A phenylalanine on a β-strand marked the binding site of the target, a DUF4258 domain-containing protein from Moorella. Around it, helices offered hydrophobic side chains and a run of acidic ones. All structures and binding outcomes described here came from computation, not from experiment.

Target sequence: MILKSFSALRPLIFKVIPHAIERFRERVDPGMSDEQIADFLFEAWKEARPLGRYVKGGGRYAGRGVVFGVERRGGVTTVVTVHGREDEFIWNRQTFRRAAARGVLRWR

Starting minibinder, 86 residues: NDENDRVTDVERDGDIIRGIFGDSVPPRLELRFDRSRNTIRARQIGDIWYAEVDVPTAAVPAGQEVAVMERLARPLKAAIDAAAAQ

Predicted structure:
Amino acid sequence: MILKSFSALRPLIFKVIPHAIERFRERVDPGMSDEQIADFLFEAWKEARPLGRYVKGGGRYAGRGVVFGVERRGGVTTVVTVHGREDEFIWNRQTFRRAAARGVLRWR
Amino acid sequence: NDENDRVTDVERDGDIIRGIFGDSVPPRLELRFDRSRNTIRARQIGDIWYAEVDVPTAAVPAGQEVAVMERLARPLKAAIDAAAAQ
């Protein structure tokens, strides 16, 4: 048969939590539905690049012009927040790094 | 086997073929075959859980996209359910 065993295929499991959807509307595009936001973030994740070191099993990523926070646990990739558009995020990078070093910034 | 579990409501948009699986057993899956990338994605309708697999090109000859989606739908649903149970 064309496909003999599903176990030879390793599916990507992906989830977007409600907090991330709310932040996407606030910071990127208030006009998108939950499904549209989740589809966007999945496609963005597939081509995303990390923005610094991983923190607590996850990190910040940029993809398709958006910066978002990811946690990876138990074989599941979860978008836990959206920081905003990449061009806005980049110009605040020095302030962001100083605040992160002081422990002020979290997954917001 | 559950012969009632077919892929229905099939729509084609370029390299994307979409369908619905699980009419007899909610929640249903929205399936998306992307021919340009040889990937099949499943999303539980009413939820924001996704599972996606890469399939070898040789495993999906032209005209067999829906048949392959039907074959993979239950394994993909099971993978989502297993992840959600954690």

The binder's fifth strand paired with that target strand, with backbone hydrogen bonds from Tyr50 to the phenylalanine, Phe14, and from Glu52 to target Leu12. Binder Arg32, Arg37 and Arg41 formed salt bridges with target Glu43, while Leu72 and Pro75 of the binder's helix rested against target Phe6.

## Design 1: L72D

L72D ranked far lower than the starting design and was dropped. Binder Leu72 had lain against target Phe6, and with aspartate there, no reliable complex was modelled. A charged carboxylate probably suited this hydrophobic setting poorly.

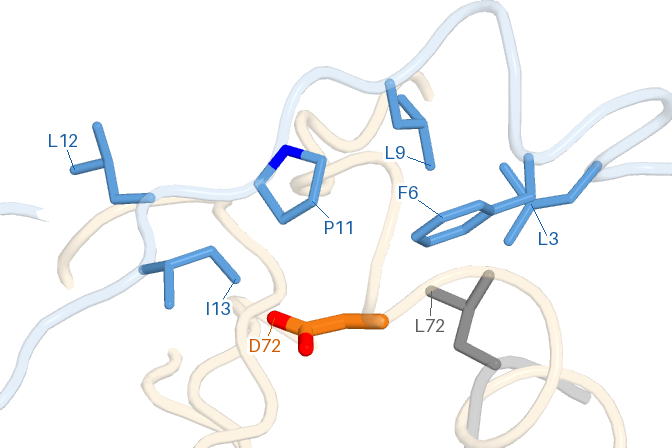
L72D is laid onto the earlier pose near target Phe6, Leu9 and Pro11, with the old side chain gray, the new one orange and target residues blue. Throughout, dashed lines are the polar contacts of just the one model drawn; a bond that most other predictions lack is treated as absent in the text.

## Design 2: D23R

D23R was predicted to stabilize the complex and gave the best design so far. This binder loop position had no lasting target contact before or after, but binder Arg41 gained a salt bridge with target Asp39. The added positive charge may have suited the target's acidic patch, though any effect was indirect.

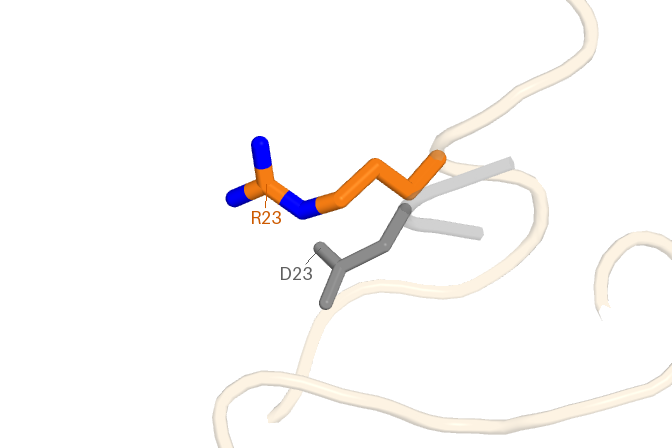
D23R is shown, with no target residue close enough to draw.

## Design 3: A42L/D54E

With A42L/D54E, predicted binding was much weaker, and the pair was set aside. Neither Ala42 on the binder's fourth strand nor Asp54 on its fifth had steadily touched the target, so contacts did not explain why the variant could not be placed with confidence.

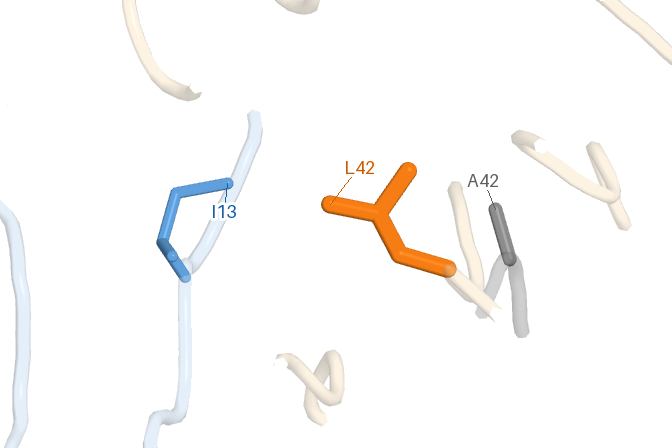
A42L is shown with target Ile13.

## Design 4: N4R/D47N

N4R/D47N made a better predicted binder, and both mutations were carried forward with D23R. Neither loop position engaged the target before or after. Elsewhere, binder Tyr50 gained a hydrogen bond to the backbone of target Ala38, and binder Gln86 settled against target Gly74. Binder Arg41 lost its salt bridge with target Glu43 but also its proximity to the like-charged Lys46, and binder Leu72 left target Phe6. Net charge had again become more positive, a possible reason, although neither mutation could be credited alone.

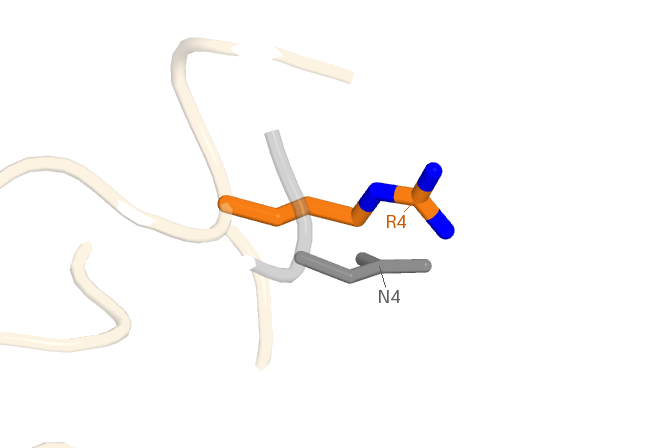
N4R is shown, with no target residue within drawing range.

## Design 5: I16T

I16T made the modelled interaction much weaker and was rejected. Ile16, on the binder's second strand, had no persistent target contact, yet the variant had no dependable binding position. The smaller, more polar threonine may have disturbed the binder's own packing.

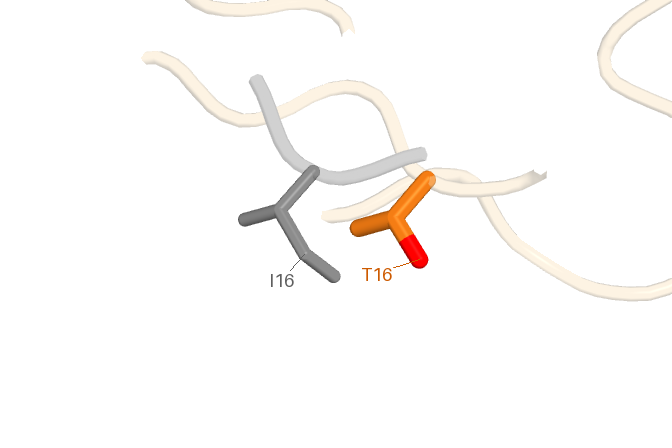
I16T is shown, too far from the target for any of its residues to appear.

## Design 6: R37H

R37H ranked far below the best design so far. From a binder loop, Arg37 had formed a salt bridge with target Glu43, despite lying near the target's positive Lys46 and Arg64. The histidine variant yielded no trustworthy pose. Being shorter and mostly uncharged, histidine probably could not sustain the bridge.

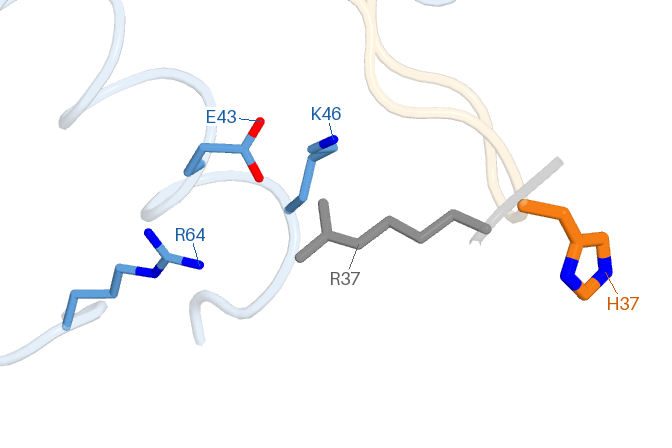
R37H is laid onto the earlier pose beside target Glu43, Lys46 and Arg64.

## Design 7: A42L/I45N

Predicted binding was stronger with A42L/I45N, which became the best design so far. Binder Leu42, like the alanine before it, made no steady target contact. Asn45 brushed target Glu35, whereas isoleucine at this loop position had had no regular partner. Binder Glu52 no longer sat near the like-charged target Glu43, and binder Ala59 lost a contact with target Leu3. Reduced repulsion, or a polar side chain beside Glu35, may have helped, but the mutations' contributions were not separated.

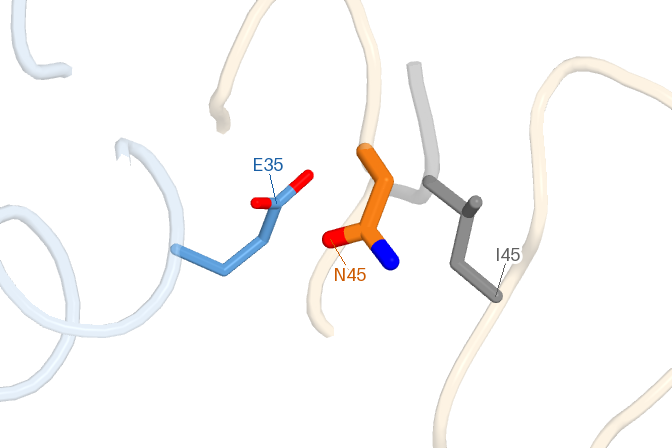
I45N is shown with target Glu35.

## Design 8: D9N/F33E

D9N/F33E was a far poorer predicted binder and was not kept. Neither the binder's loop residue Asp9 nor its third-strand Phe33 had held a target contact, and the variant's placement was uncertain. Putting a charge in place of an aromatic ring could have damaged the binder's core, though F33E was not tested alone.

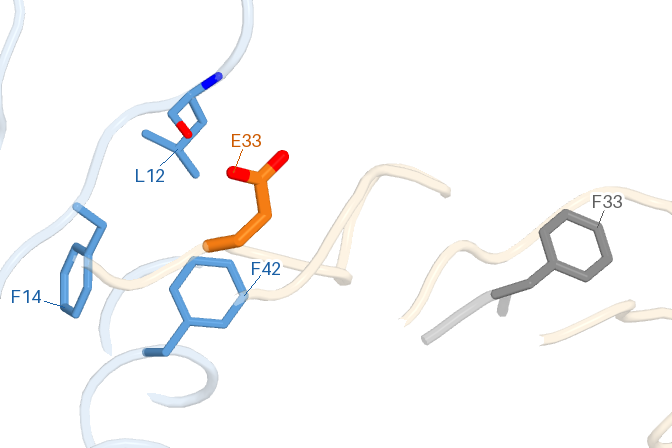
F33E is laid onto the earlier pose with target Leu12, Phe14 and Phe42.

## Design 9: D54E

D54E left predicted binding about the same and was not adopted. Either acid at this position on the binder's fifth strand only grazed target Leu9. Because Leu42 was already present, the pair from Design 3 was evidently tolerated here, suggesting that its effect depended on the surrounding sequence.

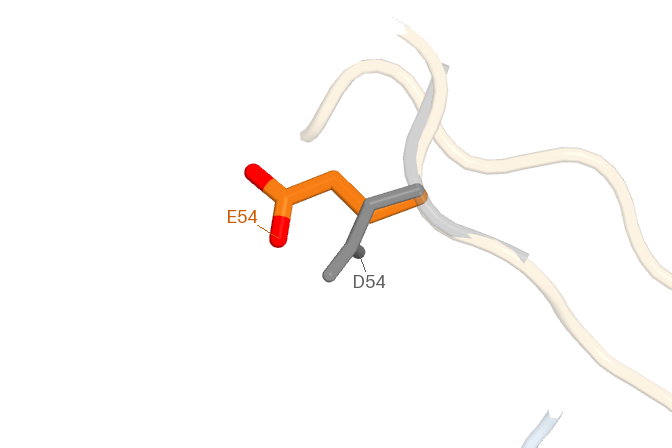
D54E is shown, with no target residue near enough to include.

## Design 10: F33E/R71A

F33E/R71A was predicted to destabilize the complex greatly and was discarded. Binder Phe33 had no stable target contact, and Arg71 on the helix had merely skimmed target Leu3. No convincing pose emerged, as in Design 8, which cast suspicion on the shared F33E without clearing R71A.

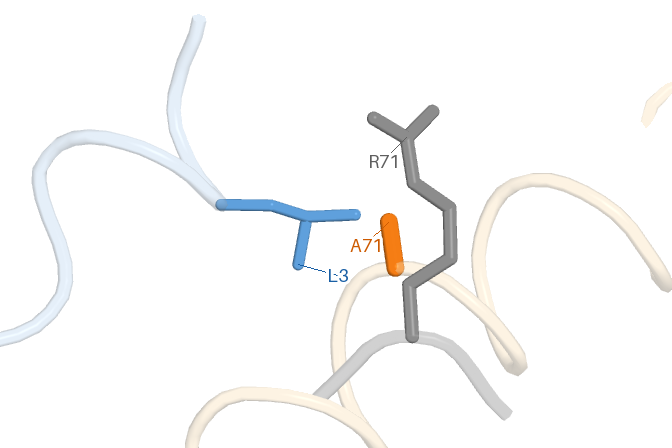
R71A is laid onto the earlier pose beside target Leu3.

## Design 11: Y50A/V55A

The modelled interaction got much weaker with Y50A/V55A, and neither mutation was retained. Binder Tyr50 had nestled among target Phe14, Ala38 and Phe42, hydrogen bonding to Asp39 and to the backbone of Ala38 and Asp39. Alanine preserved only the backbone pairing with Phe14 and contact with Phe42. Binder loop position 55 had no steady target contact in either form, so losing the tyrosine's ring and hydroxyl was the likelier cause.

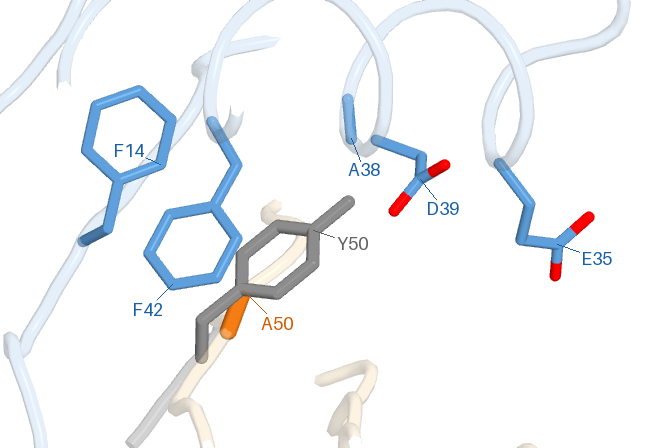
Y50A is shown among target Phe14, Ala38, Asp39 and Phe42.

## Design 12: I48T/Y50W

I48T/Y50W ranked far lower and was dropped. The binder's loop residue Ile48 had paired its backbone with target Val16 and leaned on Asp34 and Ala38; threonine only lightly met Phe14, Lys15 and Val16. Binder Trp50 kept the strand pairing and contact with target Phe14 and Ala38, but lost Phe42 and the hydrogen bonds to the helix. Tryptophan, bulkier and lacking a hydroxyl, probably fitted less well, though either mutation could have been responsible. A restored bridge from binder Arg41 to target Glu43 did not compensate.

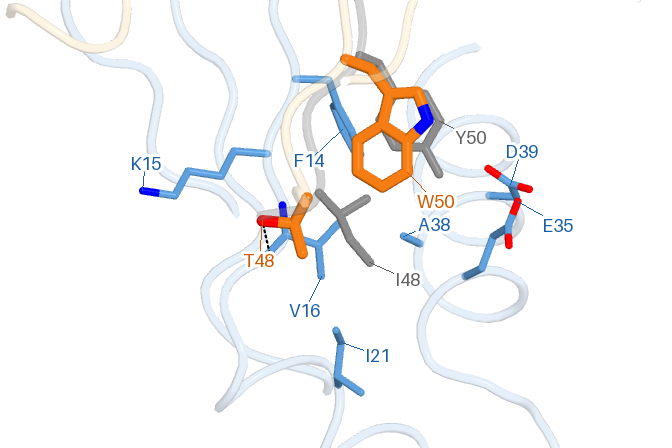
Y50W and I48T are shown with target Phe14, Lys15, Val16, Ala38 and Asp39.

## Design 13: R71E/A83K

R71E/A83K, both in the binder's helix, gave much weaker predicted binding and was rejected. The binder shifted, and Glu71 lay against target Phe6, whereas arginine had just reached Leu3. Lys83 lost the alanine's faint contacts with target Ile13 and Val76. Charges may have been poorly placed beside these hydrophobic surfaces, but neither mutation was isolated.

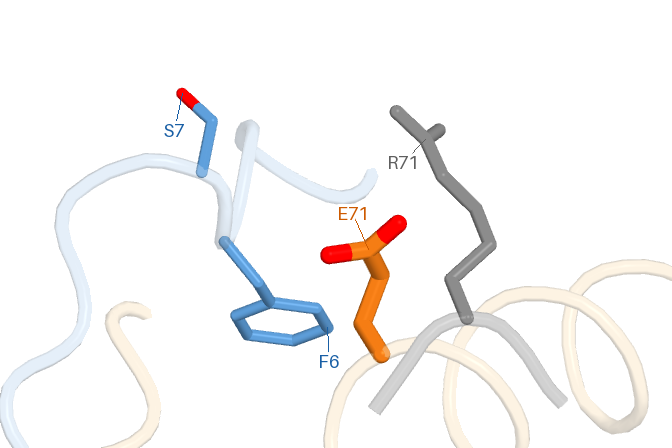
R71E is shown near target Phe6 and Ser7, with the old binder laid onto the new pose.

## Design 14: Y50G/V53I

Y50G/V53I produced a far poorer predicted binder and was not carried forward. Binder Gly50 retained only the backbone hydrogen bond with target Phe14, while Ile53, on the same strand, covered target Leu9 and Pro11 as valine had. The pose moved, bringing binder Arg41 to target Glu43 and binder Leu76 to target Pro11, but also binder Glu52 near the like-charged Glu43. Loss of the tyrosine side chain again seemed the main cost.

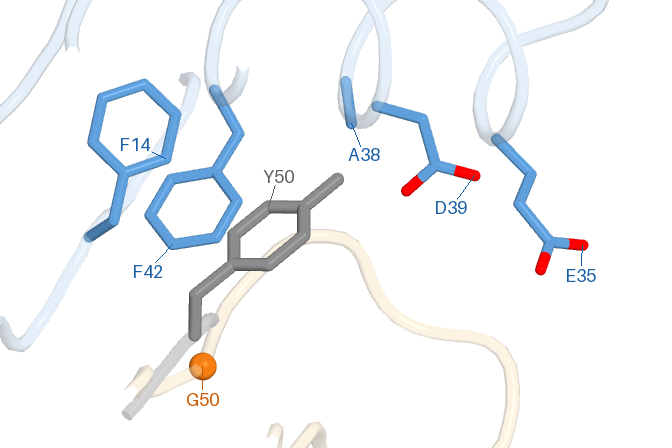
Y50G is shown among target Phe14, Ala38, Asp39 and Phe42.

## Design 15: R43K

R43K was predicted to destabilize the complex, so arginine stayed. On the binder's fourth strand, Arg43 had both lain against target Glu35 and formed a salt bridge with Asp39. Lysine kept only the bridge, suggesting that arginine's broad guanidinium group supplied useful packing as well as charge.

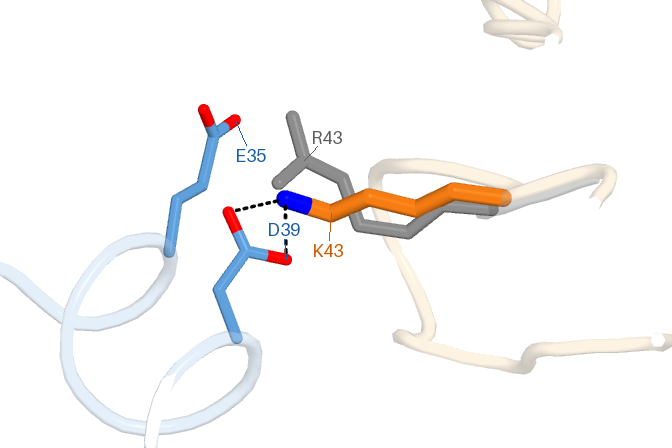
R43K is shown with target Glu35 and Asp39.

## Design 16: Q44V/R71E

Q44V/R71E ranked far below the best design so far. Gln44 on the binder's fourth strand had no sustained target contact, and Arg71 only a glancing one with target Leu3, so contacts did not explain the lack of a reliable pose. Every design replacing Arg71 had fared badly, but always with a second mutation.

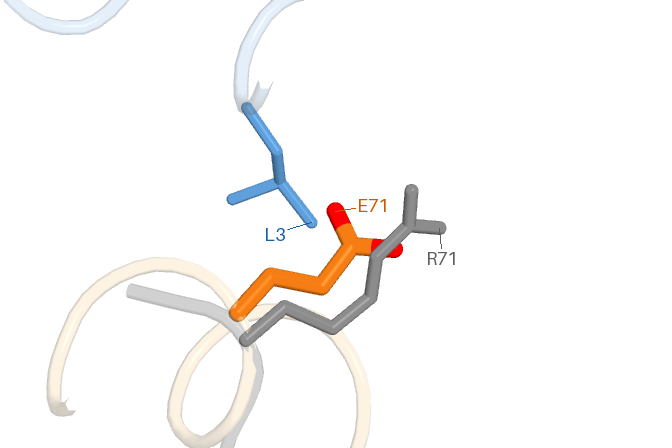
R71E is laid onto the earlier pose beside target Leu3.

## The final design

Design 7, carrying N4R/D23R/A42L/I45N/D47N, was the best overall. It ranked far higher than the start, and its interface was predicted with confidence.

Final sequence: NDERDRVTDVERDGDIIRGIFGRSVPPRLELRFDRSRNTIRLRQNGNIWYAEVDVPTAAVPAGQEVAVMERLARPLKAAIDAAAAQ

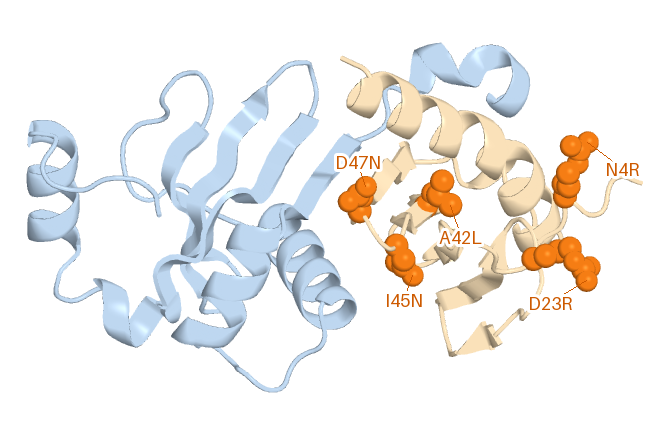
The final complex is shown with the target pale blue, the binder pale orange and side chains that differ from the start as orange spheres.

## What the predictions favored

The predictions favored a binder that paired its backbone with the target's strand, joining Ile48, Tyr50 and Glu52 to target Val16, Phe14 and Leu12, respectively. Tyrosine suited binder position 50, with its ring among target Phe14, Ala38 and Phe42 and hydrogen bonds to the helix at Ala38 and Asp39. Designs with alanine, glycine or tryptophan there ranked far lower, although each carried another mutation. Nonpolar contacts flanked this center: binder Trp49 on target Ile13, Lys15 and Val76, binder Val53 on target Leu9 and Pro11, and binder Pro75 on target Phe6.

Along the target's acidic helix, the predictions favored arginine, with binder Arg37 reaching Glu43, and Arg41 and Arg43 reaching Asp39. Binder Glu52 complemented target Lys46. The retained mutations made little direct contact and together raised the binder's positive charge, a plausible but unproven benefit.

The predictions argued against histidine at binder position 37, lysine at 43, aspartate at 72 and threonine at 16, and less certainly against glutamate at 33 or replacing Arg71. A residue without target contacts was not necessarily free to change.